One glutamate stood out at this site, a negative charge on the last helix of the target, a CBS domain-containing protein from Gammaproteobacteria. Beside it lay hydrophobic side chains and the target's N-terminal loop. The binder was a nanobody, numbered here sequentially along its chain. All structures and all changes in binding came from calculation, with nothing measured.

The target sequence: MITNPQTAADIMTSDVISVRPTTTIAQARALMNTHSIRHLPVVDEGDRFVGVVTQKAMLAEILRITDQFGIQGVASQTEQRPVSEILGKDVETIQPQLSLVEAGKFFLECKHGSLPVLEDGRLVGILTSADFVKLSVALLERA

The starting nanobody: EVQLVESGGGLVQAGGSLRLSCVASGISKGMEFAAWYRQPPGNERDWVATILNNVIFYADSVKGRFTVSRDNAKNTLYLQMNSLEPEDTATYYCWDVGRGIWGQGTLVTVSS

Predicted complex (target, then binder):
Amino acid sequence: MITNPQTAADIMTSDVISVRPTTTIAQARALMNTHSIRHLPVVDEGDRFVGVVTQKAMLAEILRITDQFGIQGVASQTEQRPVSEILGKDVETIQPQLSLVEAGKFFLECKHGSLPVLEDGRLVGILTSADFVKLSVALLERA
Amino acid sequence: EVQLVESGGGLVQAGGSLRLSCVASGISKGMEFAAWYRQPPGNERDWVATILNNVIFYADSVKGRFTVSRDNAKNTLYLQMNSLEPEDTATYYCWDVGRGIWGQGTLVTVSS
Repeated sequence: MITNPQTAADIMTSDVISVRPTTTIAQARALMNTHSIRHLPVVDEGDRFVGVVTQKAMLAEILRITDQFGIQGVASQTEQRPVSEILGKDVETIQPQLSLVEAGKFFLECKHGSLPVLEDGRLVGILTSADFVKLSVALLERA
Repeated sequence: EVQLVESGGGLVQAGGSLRLSCVASGISKGMEFAAWYRQPPGNERDWVATILNNVIFYADSVKGRFTVSRDNAKNTLYLQMNSLEPEDTATYYCWDVGRGIWGQGTLVTVSS
């Protein structure tokens, strides 16, 4: 039982929905919609972190497909294309032990809405700027 | 549609214990950001405890006596209340803070 949060591990989401690099764009889109998530971590067979598929990258790719194949071609193309084609290359990650002060500064300084949390290269959680809003609400209720 | 249903309230003597449950229906992911509140008769709702992912916060008045836990497989939030005092008499509500949804409440009466 943690009552005084200090690190990313304390407030991060630990039960992270993730996919494989070979997961199709259609499957990833469905997962994002079903779970109302905007960032989908990608892990390999050994649960090692490979990258993140963002809603922004997903929508950009669908627009490109629409331009090339028309709206009628979107379903077939997204069912064939793996998410490895749209992975972000500049993904910042953090360790579970990173202080919440440092993580908060990161969100204030950067444009990213989420930070994958890695331990020895394995995905163990995800921390978001929304988690800080939730933490603020919880702390204000306690005061 | 998401609904929260509390249960486990009742009449108990001072010093006794009760375990409240809050079952969430219509959700695909567990109750990651949720809280217990209580409303004593004739008074406003008071905050009791909040769970946010891996951390739990308690009001000073219940710390050490009340324990929050959850079972994400059952979409259920629990409040174990020990060493109950007459001042704990209230209708207890669970609140899914992330979704903004309240349960209907369950009455706890602690007699002296």

In the starting model, the nanobody's Tyr37 and Thr50 hydrogen-bonded to that glutamate, Glu141, while CDR2 spanned the helix and the loop. Each step mutated the parent sequence, meaning the best design up to that point.

## Step 1: F57Q/Y58D

F57Q/Y58D was predicted to be severely damaging, and the variant could not be placed reliably. The nanobody's Phe57 had rested against the target's Pro5, Leu135, Ala138, Leu139 and Arg142, whereas Tyr58 only grazed Arg142. Polar glutamine probably suited that largely hydrophobic patch poorly, though the mutations were not separated.

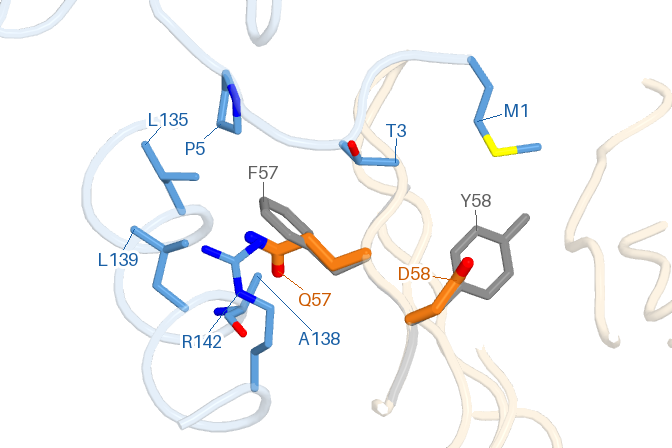
F57Q/Y58D on the parent pose near target Pro5, Leu135 and Arg142, with old side chains gray, new ones orange and target residues blue. Each close-up shows one of several predicted models, with close polar atoms joined by dashes; the text counts only contacts that most of the models share.

## Step 2: L52F/N53I/Y58R

The calculation strongly disfavored L52F/N53I/Y58R and found no convincing complex. In CDR2, Leu52 had touched the target's Lys134 and Leu135, and Asn53 had hydrogen-bonded to the backbone of its Ile11. An isoleucine side chain cannot make that bond, and phenylalanine may have crowded the helix.

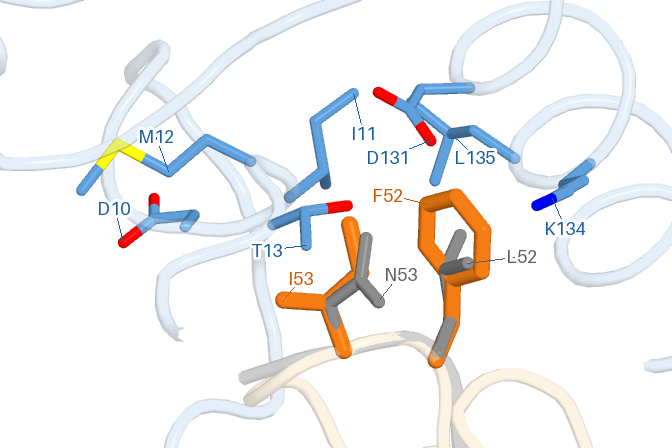
L52F and N53I on the parent pose near target Ile11, Lys134 and Leu135.

## Step 3: L52N/I56V/F57I

L52N/I56V/F57I was predicted to bind far more weakly, with no dependable pose. It put a polar group beside the target's Leu135, shortened the side chain against its Met1, and removed the Phe57 ring. Their separate costs were unknown.

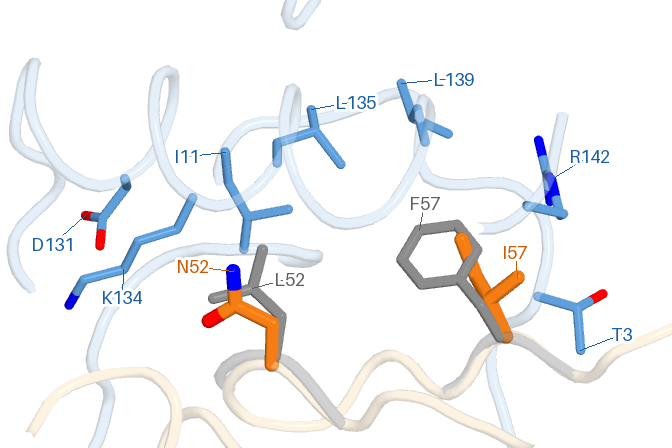
F57I and L52N on the parent pose near target Lys134, Leu135 and Leu139.

## Step 4: N53K

N53K alone was predicted to weaken binding greatly, leaving the pose uncertain. The nanobody's Asn53 had nestled against the target's Ile11 and Met12. A long, charged lysine presumably could not reproduce the short amide's bond to the backbone there.

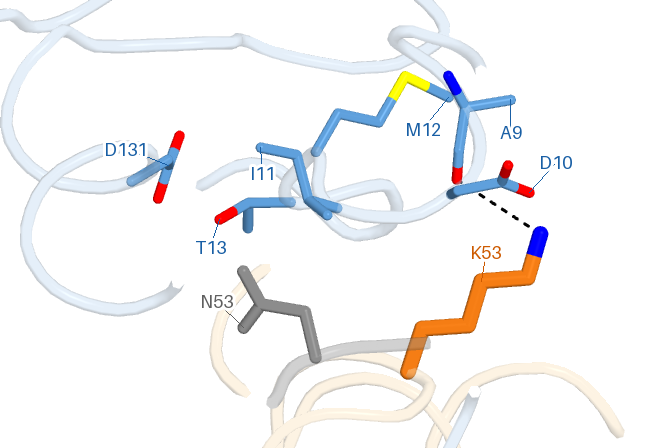
N53K near target Ile11, Met12 and Asp131.

## Step 5: K29D/L52F/I56V

For K29D/L52F/I56V, the prediction was much weaker binding and no settled pose. Lys29 in CDR1 had only brushed the target's Thr13 and Asp15, though aspartate there might repel Asp15. Crowding by Phe52 against the target helix was again possible but unproven.

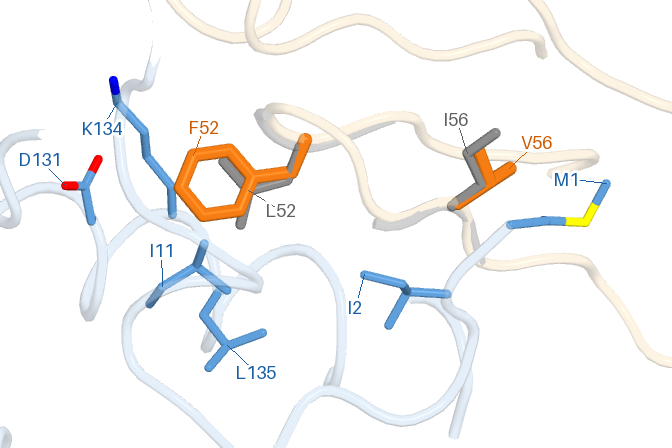
L52F and I56V on the parent pose near target Met1, Lys134 and Leu135.

## Step 6: V55A

V55A was predicted to strengthen binding. The nanobody's Val55 had touched the target's Ile2, Thr3 and Pro5. Alanine kept only Pro5 of these, but took over from Asn54 a backbone hydrogen bond to the target's Asp10. The smaller side chain may have let the loops settle together more comfortably. This variant became the parent sequence.

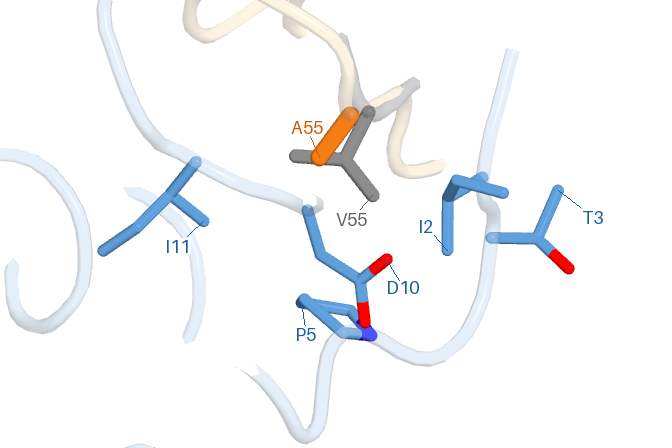
V55A near target Ile2, Pro5 and Asp10.

## Step 7: N53Q

N53Q was heavily disfavored by the calculation, which produced no trustworthy pose. Glutamine retains asparagine's amide and adds just one methylene. The bond to the target's Ile11 backbone therefore seemed to depend on reach as well as chemistry.

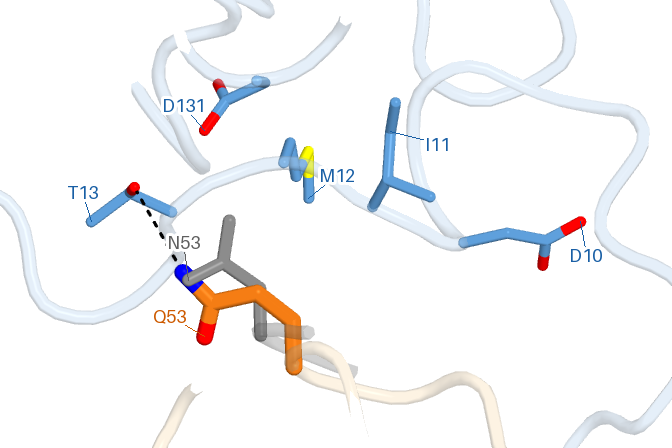
N53Q near target Ile11, Met12 and Asp131.

## Step 8: N54R/I56L

N54R/I56L was predicted to bind more weakly. The nanobody's Asn54 had hydrogen-bonded to the target's Ser14 and the backbones of Ile2, Ala9 and Met12. Arginine gave these up, lying against Ile2 and Asp10 and taking the Asp10 backbone bond from Ala55. Leu56 kept isoleucine's contacts. Elsewhere in CDR2, Asn53 gained a bond to the target's Met12 backbone and Ile51 lost touch with its Met1. The rearrangement may have been costly, but neither mutation was isolated.

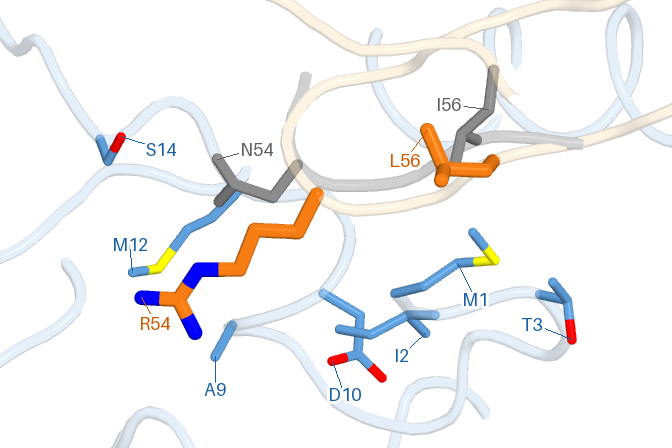
N54R/I56L near target Met1, Ile2, Asp10 and Ser14.

## Step 9: S28N

S28N was predicted to be tolerated, with essentially no change. Ser28 in CDR1 had hardly reached the target's Thr34, while asparagine leaned on it and hydrogen-bonded to its backbone. A peripheral bond may merely replace one to water. The mutation was not kept.

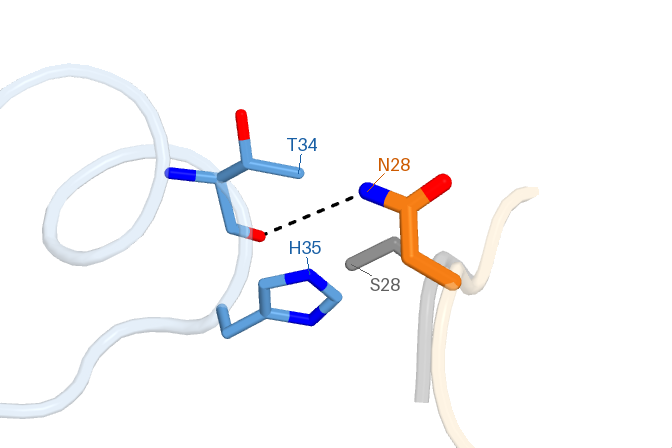
S28N near target Thr34 and His35.

## Step 10: I56L/V97Y

I56L/V97Y was predicted to bind more tightly. Leu56 preserved the contact with the target's Met1 and the backbone bond to its Ile2. In CDR3, Val97 had made no lasting contact, but tyrosine reached the target's Val137 and hydrogen-bonded to Glu141. A ring tipped with a hydroxyl suits such neighbors, making tyrosine the likelier contributor, although it was not tested alone. Both mutations entered the parent sequence.

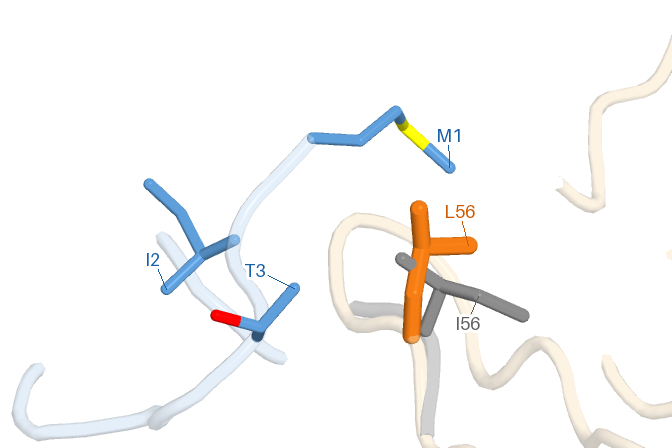
I56L near target Met1, Ile2 and Thr3.

## Step 11: F33I/F57W

F33I/F57W was predicted to be very damaging, and no clear binding mode emerged. Phe33 in CDR1 had covered the target's Lys134 and Val137, and Phe57 its patch around Leu135. Isoleucine may have been too short for the former task, or tryptophan too bulky for the latter.

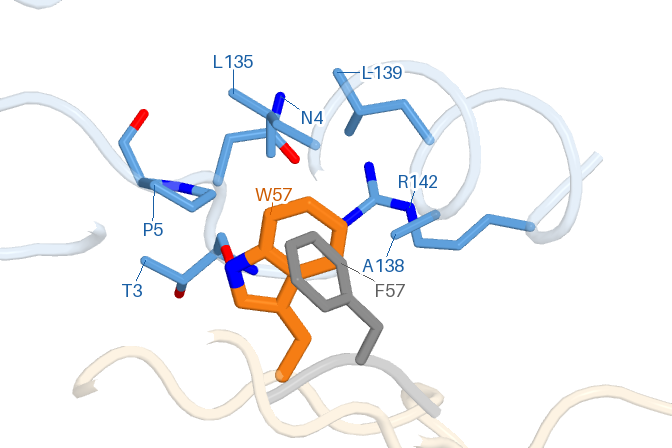
F57W near target Pro5, Leu135, Ala138 and Leu139.

## Step 12: E32D/L52V/L56V

E32D/L52V/L56V was predicted to be advantageous. Position 32 in CDR1 had no persistent contact before or after, and Val56 retained leucine's contacts. Val52 still touched the target's Lys134 but no longer Leu135. Meanwhile, the nanobody's Thr50 met the target's Ala138, and Asn53 gained a hydrogen bond to its Asp131. Smaller side chains perhaps let CDR2 sit closer to the helix. All three mutations were carried into the parent sequence.

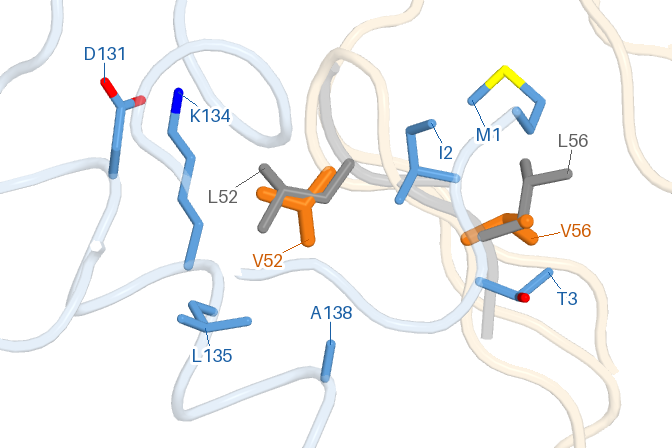
L52V and L56V near target Met1, Asp131, Lys134 and Ala138.

## Step 13: F33Y/V52L/Y97F

F33Y/V52L/Y97F was predicted to weaken binding. The nanobody's Tyr33 kept the target's Lys134 but lost Val137. Leu52 regained the target's Leu135 and Val56 touched its Thr3, while Thr50 parted from its Ala138. Phe97, lacking the hydroxyl, held neither Glu141 nor Val137. This supported a role for that hydroxyl without isolating it.

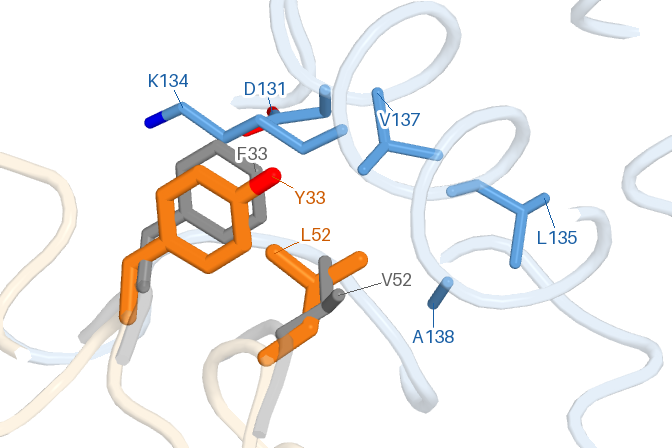
V52L and F33Y near target Lys134, Leu135 and Val137.

## Step 14: T50F/N54Y/Y58W

With T50F/N54Y/Y58W, binding was predicted to be far weaker, and the pose was unresolved. Large rings replaced the nanobody's Thr50, beside the target's Ala138, and Asn54, against its N-terminal loop. Crowding was plausible at either place, while Tyr58 had only skimmed the target.

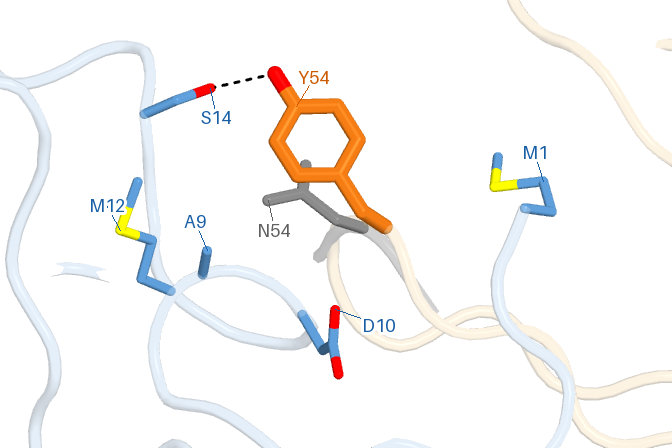
N54Y near target Ala9, Met12 and Ser14.

## Step 15: N54R

N54R by itself was predicted to leave binding about the same, and was not adopted. Arginine kept the bonds to the target's Ile2 and Ala9 backbones but lost those to Met12 and Ser14, which apparently were dispensable here. The loss in step 8 may thus have depended on the surrounding residues.

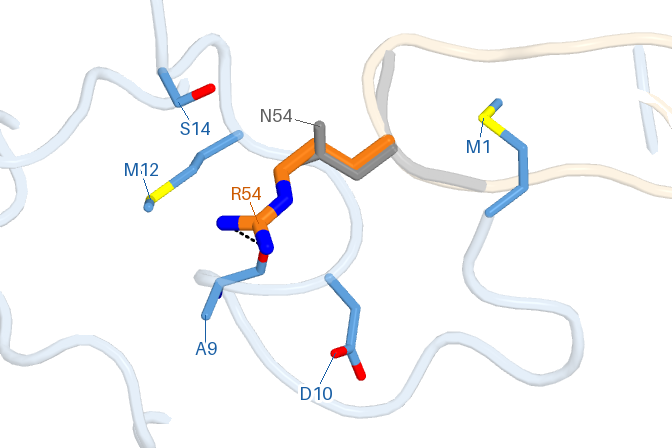
N54R near target Ala9, Met12 and Ser14.

## Step 16: A55S/Y58R/Y97I

A55S/Y58R/Y97I was sharply disfavored by the calculation and yielded no credible pose. Serine brought a polar group to the target's Pro5, arginine may have repelled its Arg142, and isoleucine could not hydrogen-bond to its Glu141. Any of these might have mattered.

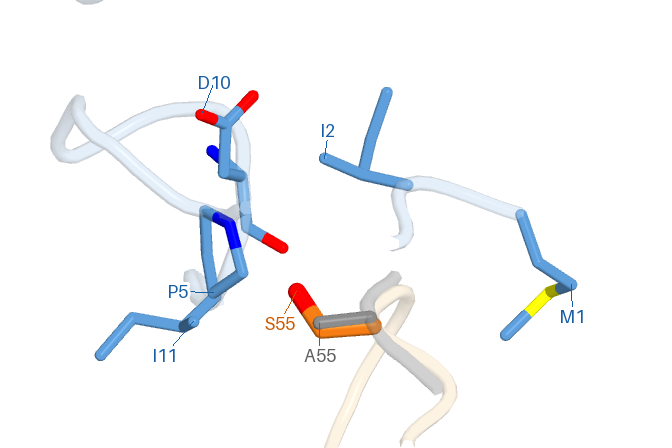
A55S on the parent pose near target Ile2, Pro5 and Asp10.

## Step 17: N53H/N54G

N53H/N54G was predicted to bind much more weakly, without a well-defined complex. The nanobody's Asn53 had linked the target's Ile11 backbone to Asp131, a geometry histidine might not match. Glycine at 54 removed the side chain facing the target's Ser14 and may have loosened CDR2.

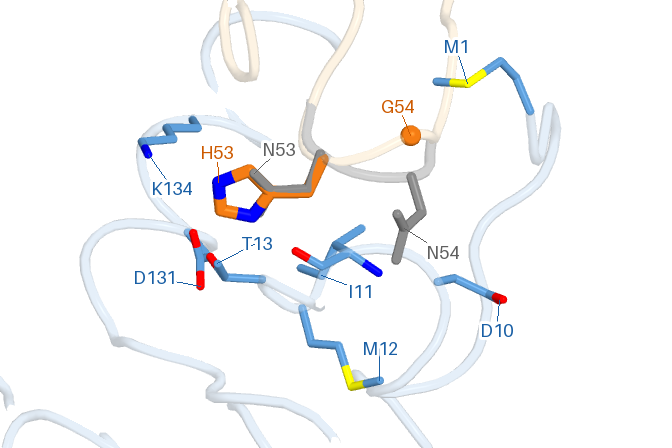
N53H/N54G on the parent pose near target Ile11, Met12 and Asp131.

## What the target asked for

The best design came from step 12 and differed from the start by E32D/L52V/V55A/I56V/V97Y. It was predicted to bind far more tightly than the starting nanobody, with moderate confidence in the modelled interface.

Its sequence: EVQLVESGGGLVQAGGSLRLSCVASGISKGMDFAAWYRQPPGNERDWVATIVNNAVFYADSVKGRFTVSRDNAKNTLYLQMNSLEPEDTATYYCWDYGRGIWGQGTLVTVSS

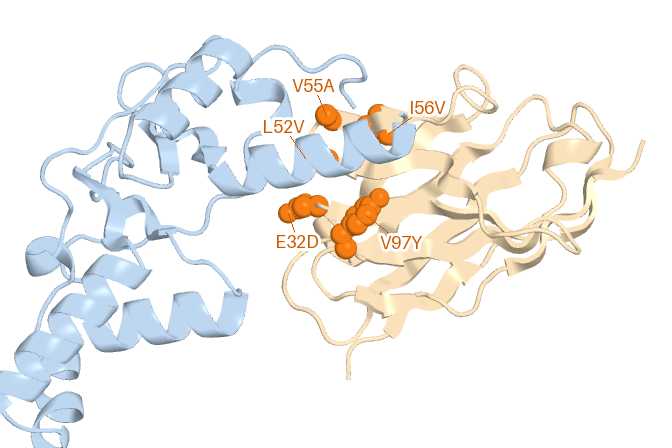
The final complex, with the target pale blue, the nanobody pale orange and side chains differing from the start as orange spheres.

Along the target helix, the predictions favored aromatic side chains: the nanobody's Phe57 on the patch around Pro5 and Leu135, Phe33 over Lys134 and Val137, and Tyr97 joining Tyr37 in hydrogen-bonding to Glu141, with Trp47 alongside. The evidence at 33, 57 and 97 came from combined mutations, and 37 and 47 were never varied.

In CDR2, they favored a compact loop: threonine at 50, valine at 52, alanine at 55, and a modest aliphatic residue at 56, whose backbone paired with the target's Ile2. Asparagine at 53 was the clearest preference, since even glutamine was strongly disfavored, whereas 54 accepted arginine in one background. The predictions argued against replacing Asn53 or Phe57, against combinations that put bulky rings at 50 or 52 or removed the hydroxyl at 97, and against counting on an extra peripheral hydrogen bond to help.